# Paired edits to a minibinder for a glutathione S-transferase N-terminal domain

The target is a glutathione S-transferase N-terminal domain-containing protein from *Pectobacterium odoriferum*.

Target sequence: MPKILGRTSSFNVQKVLWLCDELAIPFHREDWGEGYKSPQSPEFLALNPNAMIPVIQDEDFVMWESNAIIRYLTNAKDGA

Starting binder, 73 residues: FPGVKLVSKEELIAAAPKMKEAILKFAPGSKEDREFNVEILEKLLKSRSLTALKTLSSMYNAVENGDPDYFQN

The predicted pose of the binder on its target:
């Protein structure tokens, strides 16, 4: 089950959440960003050195950039 | 996701040009990234899901309140 790091008040995060719902992909989400845990923390920088949300994490797989995540999820589903 | 003031579908449809303009002006990235975000907006407007309604309502409220951080990280 993928984990999505990012506050729900971000458009870039909301795009990814919406796509997961459209594709019926279950997920967990953690609050990161303004008002929550900082993307500048060492643990977040280990996942995305650009300190930006959203980040998708699934076991050892990590990807950032919301539009890249959307393209990845769309292609993975269609490529099945 | 919680905490979103929902907006009627009629208001969201009427506000679509304003929300598109906000994406093109305030969203980060290349022209291609902003155009992709406009395509997402169009898909959201056609979607019947609660998540799409919440996303559209969030955008509507951000535009009305002058909150450009919504479009940025």
């Amino acid at each position: 089950m993928p984990k999505i790091l990012g506050r729900t008040s971000s458009f870039n995060v909301q795009k990814v959440l919406w796509l997961c719902d459209e594709l019926a992909i279950p997920f967990h989400r953690e609050d990161w960003g303004e008002g929550y845990k900082s993307p500048q923390s060492p643990e977040f920088l280990a996942l995305n050195p650009n300190a930006m949300i959203p980040v998708i994490q699934d076991e050892d797989f990590v990807m950032w950039e919301s539009n890249a995540i959307i393209r990845y999820l769309t292609n993975a589903k269609d490529g099945a | 996701f919680p905490g979103v003031k929902l907006v009627s579908k009629e208001e969201l449809i009427a506000a679509a040009p304003k929300m598109k303009e906000a994406i093109l002006k305030f969203a980060p990235g290349s022209k291609e990234d902003r155009e992709f975000n406009v395509e997402i907006l169009e898909k959201l407007l056609k979607s019947r899901s609660l998540t799409a309604l919440k996303t559209l309502s969030s955008m509507y409220n951000a535009v009305e309140n002058g909150d450009p951080d919504y479009f940025q990280n």

The structures and binding outcomes here are all computed predictions, with no measured affinities behind them.

## I40->T with T51->V

In the starting design, the first reference, binder residue I40 sits on helix 2 and packs against the target's K15 and W18. T51, on helix 3, touches W18 and D21 and hydrogen-bonds to D21. How would you characterise the impact of I40->T with T51->V on the bound state?

The bound state is predicted to be essentially unaltered, so the reference stays. T40 keeps K15 but loses W18, while V51 still packs on W18 and D21 without the hydrogen bond. Valine is close to threonine in size, which may be why the packing survives.

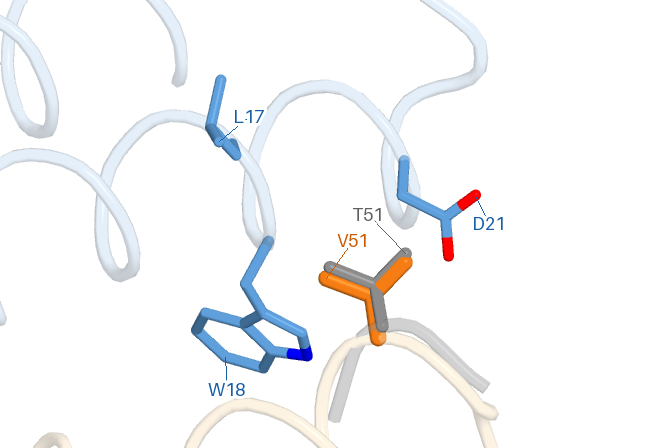
T51->V in close-up, with the old side chain gray, the new one orange and the target's L17, W18 and D21 blue. These views use one predicted model apiece and draw its polar contacts as dashes; the text follows the consensus of the predictions, so the two can differ.

## D33->N with I40->D

Both residues are on helix 2. D33 only grazes the target's N67, and I40 rests on K15 and W18. Would D33->N with I40->D hurt how this binder sticks to the target?

Yes, it's predicted to hurt badly, and the reference stays. The model no longer places either new side chain with confidence. A likely reason is that D40 puts a charge where a greasy side chain had met W18, though the pairing leaves N33's share open.

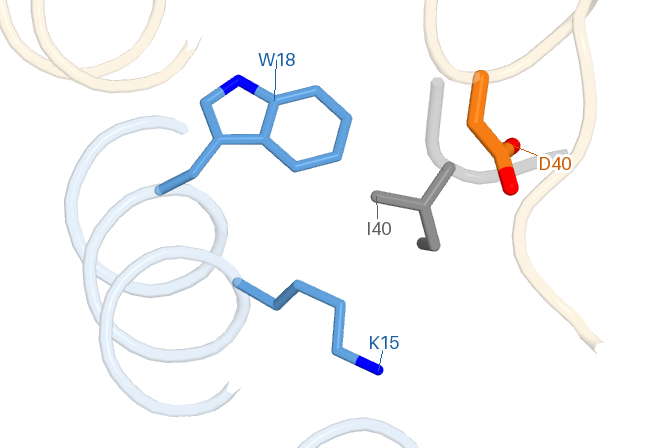
I40->D in close-up, with the target's K15 and W18.

## S49->I with A52->T

S49 lies in the loop before helix 3 and hydrogen-bonds to the target's E22. A52, near the start of helix 3, makes only slight contact with W18. Is the interaction with the target likely to be reinforced by S49->I with A52->T?

No, it is likely undermined, by a clear margin, and the reference stays. Neither I49 nor T52 gets a confident placement. Isoleucine cannot offer E22 a side-chain hydrogen bond, which probably contributes, but the two edits are not separated.

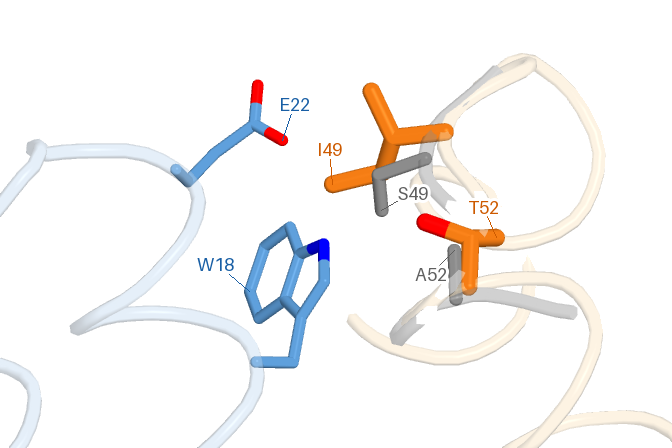
S49->I and A52->T in close-up, with the target's W18 and E22.

## F1->W with T55->I

F1, in the loop at the binder's start, packs on the target's T8, Q14 and L17. T55, on helix 3, packs on Q14. Before I put F1->W with T55->I on the order sheet, tell me: does it hurt binding to the target?

No, it's predicted to be essentially neutral, and the reference stays. W1 keeps all three of F1's contacts, and I55 adds F11 and W18 to Q14. Against that, S47 and S49 both lose their hydrogen bonds to E22, so the gains and losses may roughly cancel.

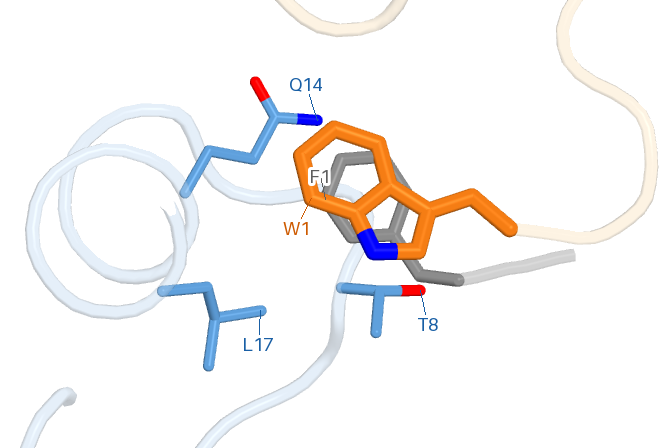
F1->W in close-up, with the target's T8, Q14 and L17.

## L44->Y with F71->M

L44, on helix 2, packs against the target's W18. F71, in the loop near the binder's end, lightly meets F11 and N12. Would you be able to tell me whether L44->Y with F71->M damages the interface between this binder and the target?

Yes, binding likely suffers, and by a lot in the prediction; the reference stays. Neither Y44 nor M71 is placed with confidence. Tyrosine is bulkier than leucine and carries a polar hydroxyl, so it may fit poorly beside W18, but M71 could share the blame.

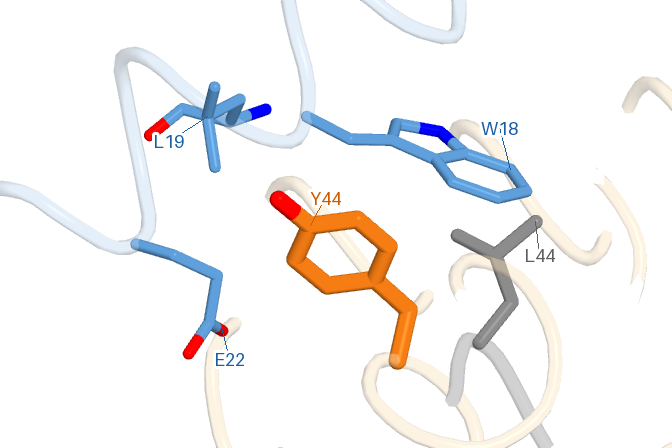
L44->Y in close-up, with the target's W18, L19 and E22.

## K43->D with N73->D

K43, on helix 2, packs on the target's W18. N73, the binder's final residue, packs on M52. How would you characterise the impact of K43->D with N73->D on the bound state?

The bound state is predicted to be about as stable as before, so the reference stays. D43 still touches W18. D73 keeps M52 and gains a hydrogen bond to N12, but it also sits near E65, another negative charge, which may offset the gain.

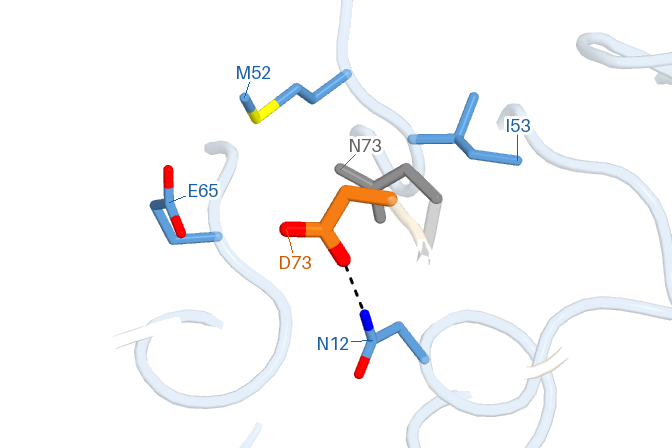
N73->D in close-up, with the target's N12, M52, I53 and E65.

## T55->S with F71->W

T55, on helix 3, packs on the target's Q14, and F71, in the end loop, lightly meets F11 and N12. Would T55->S with F71->W hurt how this binder sticks to the target?

No, likely no real effect is the prediction, and the reference stays. The smaller S55 only skims Q14 and W18, while the larger W71 packs more firmly on F11. Elsewhere, the backbones of D69 and Q72 gain hydrogen bonds to R7, but Y70 loses its hydrogen bond to Q14, so the changes may balance.

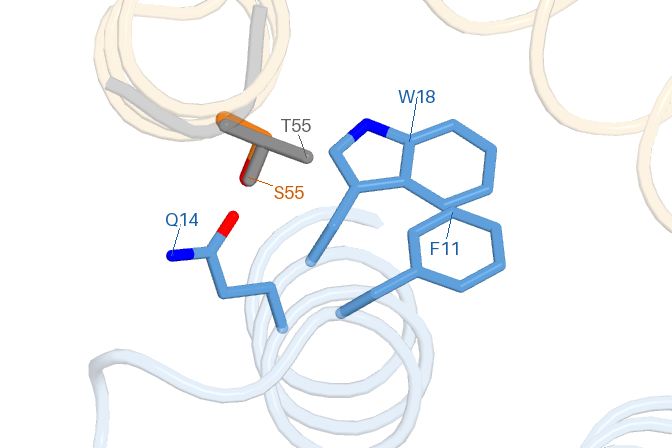
T55->S in close-up, with the target's F11, Q14 and W18.

## F1->I with N73->D

F1 packs on the target's T8, Q14 and L17 from the starting loop, and N73 packs on M52 from the far end of the chain. Is the interaction with the target likely to be reinforced by F1->I with N73->D?

No, it is likely left as is, and the reference stays. I1 keeps only Q14, in line with its smaller side chain. D73 hydrogen-bonds to N12 and packs on N12, M52 and I53, which may make up for the thinner contact at position 1.

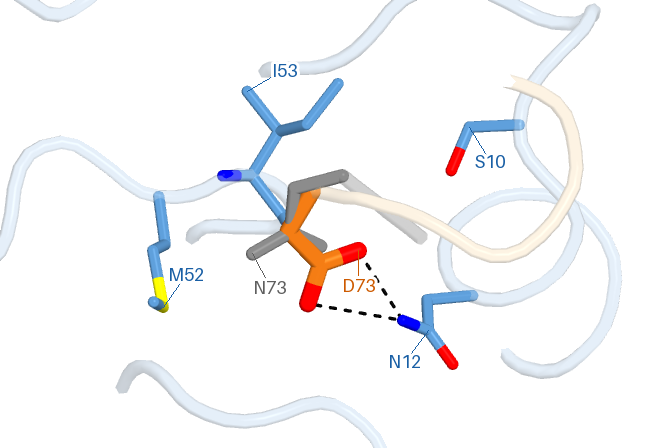
N73->D in close-up, with the target's S10, N12, M52 and I53.

## F1->L with N37->D

F1 still packs on the target's T8, Q14 and L17. N37, on helix 2, packs on F11 and hydrogen-bonds to K15. Before I put F1->L with N37->D on the order sheet, tell me: does it hurt binding to the target?

No, it's predicted to help, by a clear margin. Both edits carry forward into a new reference. L1 keeps T8 and Q14. D37 keeps F11, forms a salt bridge with K15 and hydrogen-bonds to N67. A negative side chain suits the positive K15, a plausible source of the gain, although L1 arrived at the same time.

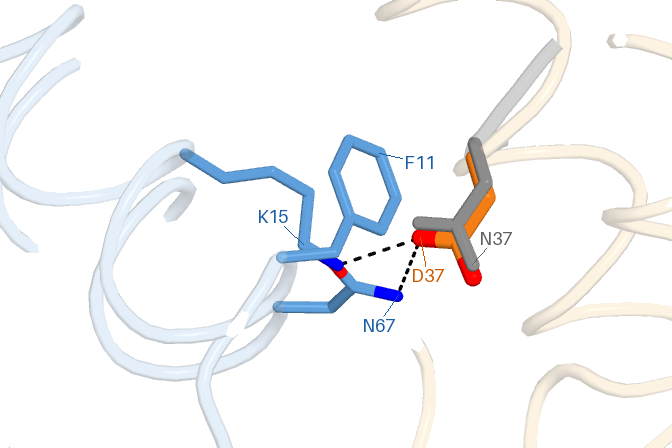
N37->D in close-up, with the target's F11, K15 and N67.

## S58->H with Y70->L

In the new reference, S58, on helix 3, hydrogen-bonds to the target's Q14. Y70, in the end loop, packs on F11 and Q14, hydrogen-bonds to Q14, and pairs backbone to backbone with F11. Would you be able to tell me whether S58->H with Y70->L damages the interface between this binder and the target?

No, it likely benefits binding, and the predicted gain is large. Both edits carry forward, and this design becomes the reference. H58 keeps the bond to Q14 and adds packing on S9, within reach of its larger side chain. L70 keeps F11 and the backbone pairing but gives up Q14. Elsewhere, D69 gains a salt bridge with R7. The edits' shares cannot be separated.

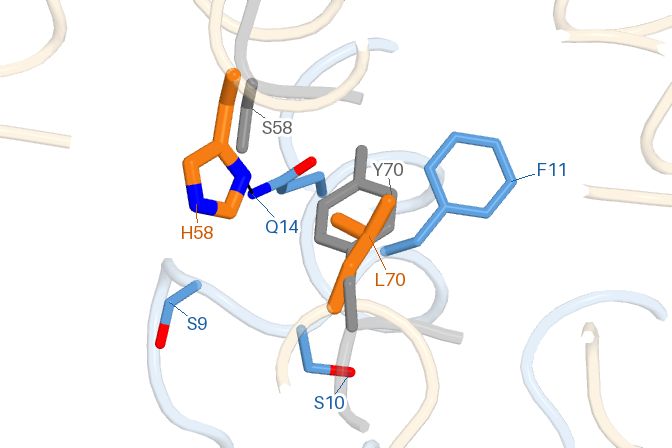
Y70->L and S58->H in close-up, with the target's S9, S10, F11 and Q14.

## A16->I with K20->I

A16 and K20 are both on helix 1, and neither has a steady contact with the target. How would you characterise the impact of A16->I with K20->I on the bound state?

The bound state is predicted to be unaltered, and the reference stays. I16 and I20 find no steady target contact either. Extra greasy surface probably adds little where there is no target to cover.

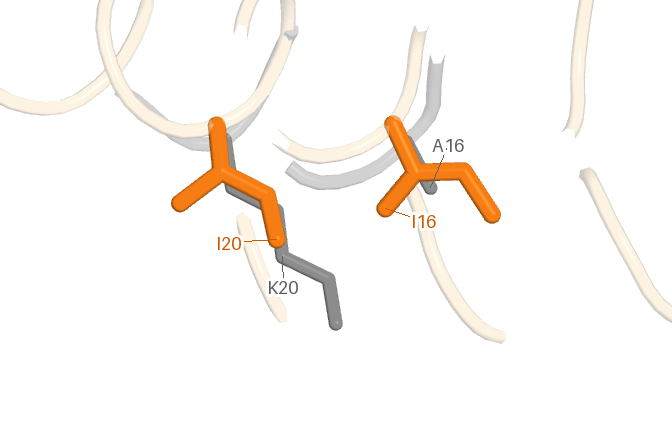
A16->I and K20->I in close-up, with no target residue near enough to be drawn.

## S47->M with D69->N

S47, in the loop before helix 3, hydrogen-bonds to the target's E22. D69, in the end loop, forms a salt bridge with R7, and its backbone also hydrogen-bonds to R7. Would S47->M with D69->N hurt how this binder sticks to the target?

Yes, it's predicted to hurt severely, and the reference stays. M47 packs on W18 and E22 instead of hydrogen-bonding. N69 keeps the backbone bond, but, being neutral, it cannot form the salt bridge with R7. That lost charge pairing is a likely factor, with M47 not ruled out.

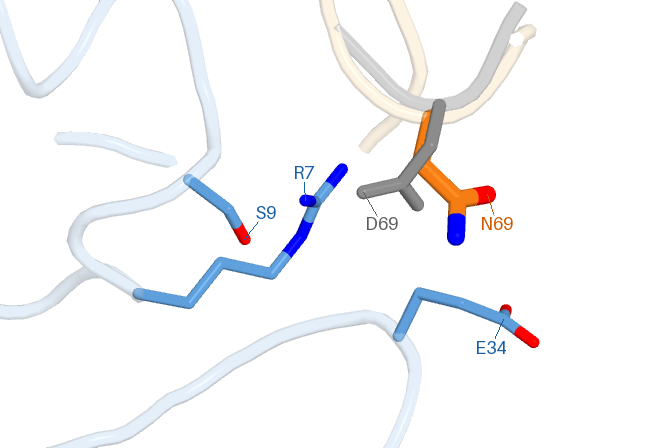
D69->N in close-up, with the target's R7, S9 and E34.

## F36->P with L44->A

Both residues are on helix 2. F36 packs on the target's N67, I70 and R71, and L44 packs on W18. Is the interaction with the target likely to be reinforced by F36->P with L44->A?

No, it is likely undermined, with a large predicted loss, and the reference stays. P36 merely grazes N67, and A44 still reaches W18. Both new side chains are smaller, so they probably cover less of the target.

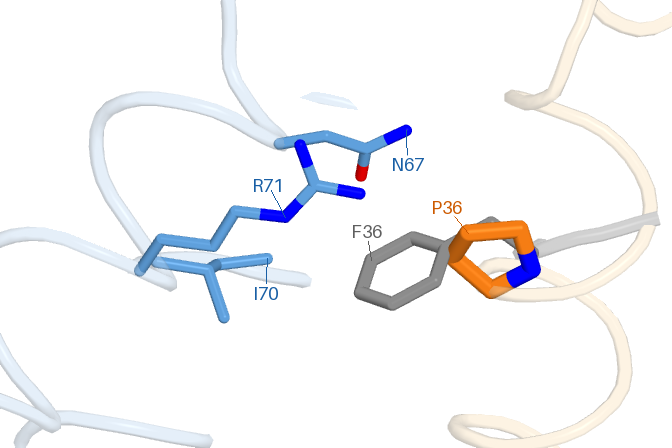
F36->P in close-up, with the target's N67, I70 and R71.

## D33->E with L70->K

D33, on helix 2, lightly meets the target's N67. L70, in the end loop, packs on F11 and pairs with its backbone. Before I put D33->E with L70->K on the order sheet, tell me: does it hurt binding to the target?

Yes, binding is predicted to suffer heavily, and the reference stays. Yet the contacts look richer: E33 hydrogen-bonds to N67 and forms a salt bridge with R71, while K70 keeps F11 and adds a hydrogen bond to Q14. The contacts do not explain this loss.

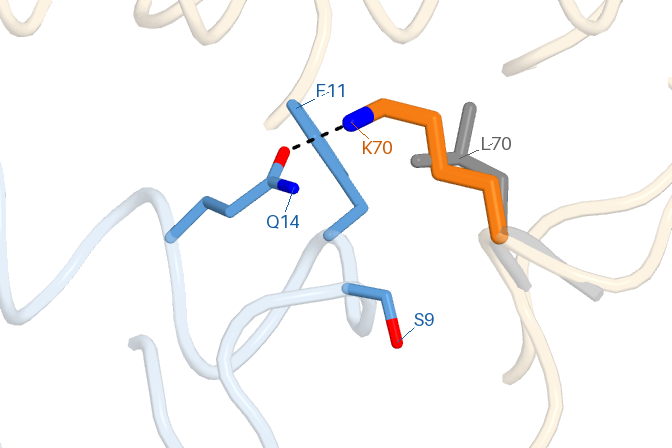
L70->K in close-up, with the target's S9, F11 and Q14.

## F36->Q with N73->R

F36 packs on the target's N67, I70 and R71. In this reference N73 does more than at the start: its side chain hydrogen-bonds to the backbone of A51 and I53, its own backbone hydrogen-bonds to R7, and it packs on M52. Would you be able to tell me whether F36->Q with N73->R damages the interface between this binder and the target?

Yes, binding likely suffers, by a large predicted margin, and the reference stays. Q36 only brushes N67 and I70, and R73 keeps M52 alone. Swapping an aromatic ring for a polar chain and losing N73's hydrogen bonds probably both cost something.

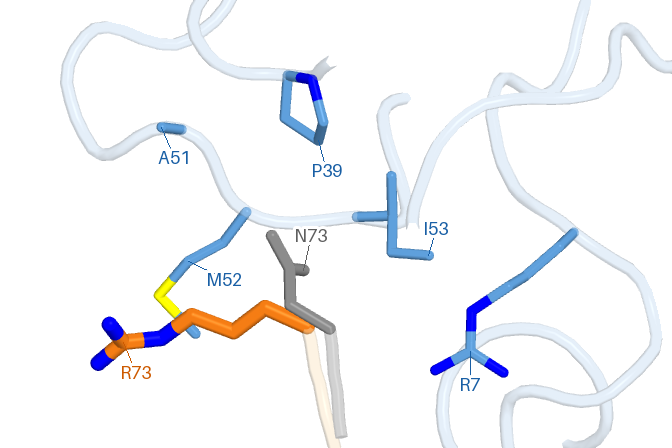
N73->R in close-up, with the target's R7, P39, A51, M52 and I53.

## L44->S with D69->N

L44 packs on the target's W18 from helix 2, and D69 holds R7 through a salt bridge and a backbone hydrogen bond. How would you characterise the impact of L44->S with D69->N on the bound state?

The bound state is predicted to be strongly destabilised, and the reference stays. S44 scarcely meets W18. N69 hydrogen-bonds to R7 through both side chain and backbone, but the salt bridge is gone. A small polar residue is a weak partner for W18, which likely adds to the loss of charge pairing.

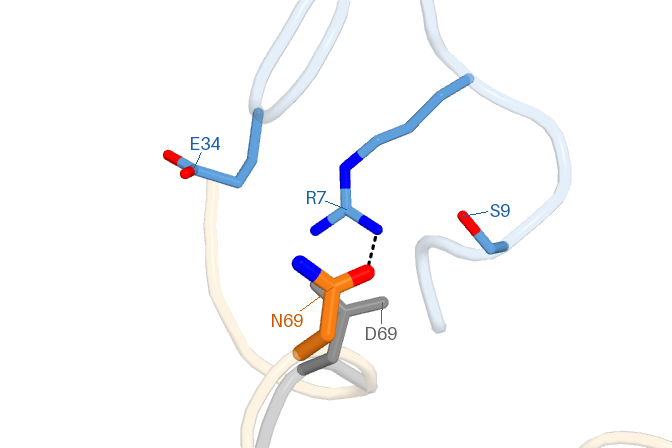
D69->N in close-up, with the target's R7, S9 and E34.

## L1->Y with L70->W

L1, in the starting loop, packs on the target's Q14. L70 packs on F11 and pairs with its backbone. Would L1->Y with L70->W hurt how this binder sticks to the target?

Yes, it's predicted to hurt a great deal, and the reference stays. Y1 keeps Q14, packs on T8 and gains a backbone hydrogen bond to T8. W70 keeps everything L70 had. Nothing in the contacts accounts for the drop.

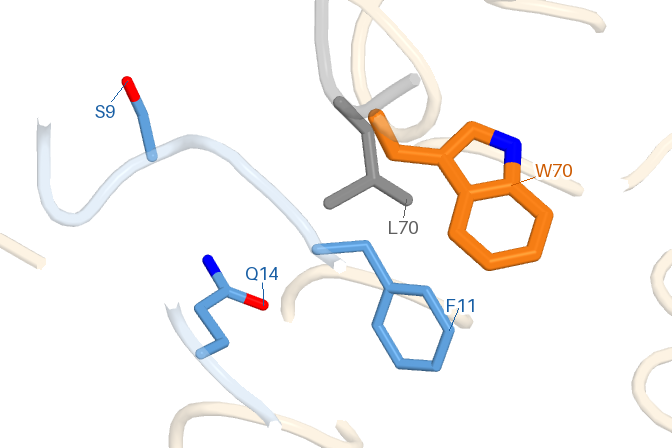
L70->W in close-up, with the target's S9, F11 and Q14.

## A52->S with N73->R

A52, on helix 3, makes slight contact with the target's W18. N73 hydrogen-bonds to the backbone of A51 and I53 through its side chain and to R7 through its backbone, and packs on M52. Is the interaction with the target likely to be reinforced by A52->S with N73->R?

No, it is likely undermined, again with a large predicted loss, and the reference stays. The binder's pose shifts. S52 has no steady contact, R73 keeps only M52, and S47 and S49 lose their hydrogen bonds to E22. Losing N73's bonds may help explain the result, but the shift makes any single cause uncertain.

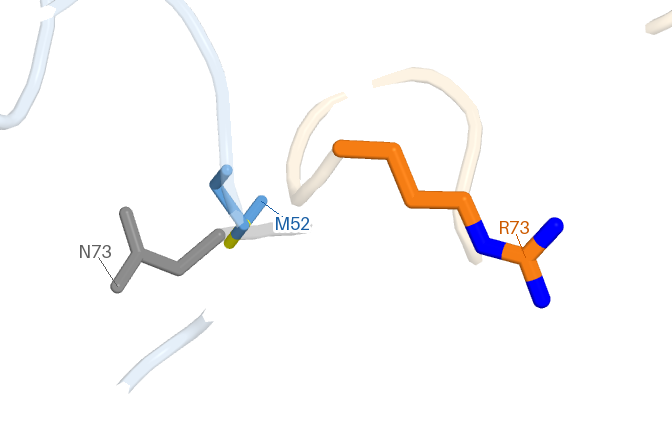
N73->R in close-up, with the old binder laid onto the new pose and the target's M52.

## The best design

The best design overall is the one made by S58->H with Y70->L. It carries F1->L, N37->D, S58->H and Y70->L, and is predicted to bind far better than the start.

Final binder: LPGVKLVSKEELIAAAPKMKEAILKFAPGSKEDREFDVEILEKLLKSRSLTALKTLSHMYNAVENGDPDLFQN

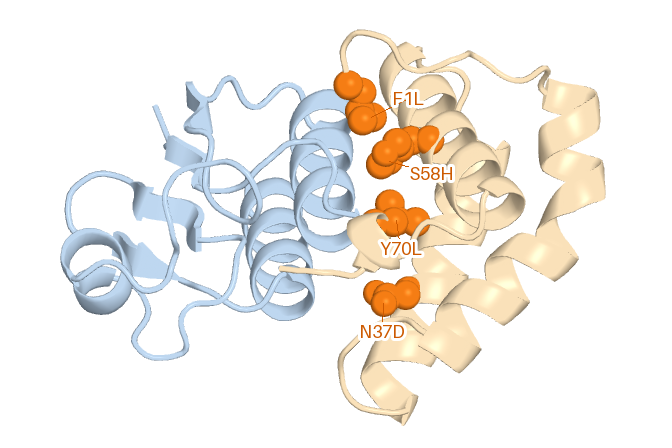
The whole final complex, with the target pale blue, the binder pale orange and the side chains that differ from the start as orange spheres.

## What this target wants from a binder

Every edit here was tried in a pair, so these lessons are what the predictions favor, not settled rules.

Along helix 2, they favor a large aromatic at 36, over the target's N67, I70 and R71; proline and glutamine both appear in much weaker designs. Position 37 suits a negative side chain facing K15. Position 44 favors leucine against W18, since tyrosine, alanine and serine all accompany large losses. Position 40 seems to tolerate threonine, but a charge there is a risk.

In the end loop, the predictions favor aspartate at 69, where it can pair with R7; asparagine falls short in both designs that carry it. Leucine at 70 is the best choice seen against F11, with lysine and tryptophan both in much weaker designs for reasons the contacts leave unclear. At 73, asparagine or aspartate looks acceptable, while arginine is best avoided.

On helix 3, histidine at 58 is favored beside S9 and Q14, and 55 is forgiving. Serines at 47 and 49, which can hydrogen-bond to E22, and alanine at 52 are safer kept. Position 1 accepts several greasy side chains, with leucine in the best design. Helix 1 positions 16 and 20 lie away from the target and offer little to gain.

Above all, a longer list of contacts does not guarantee a better prediction.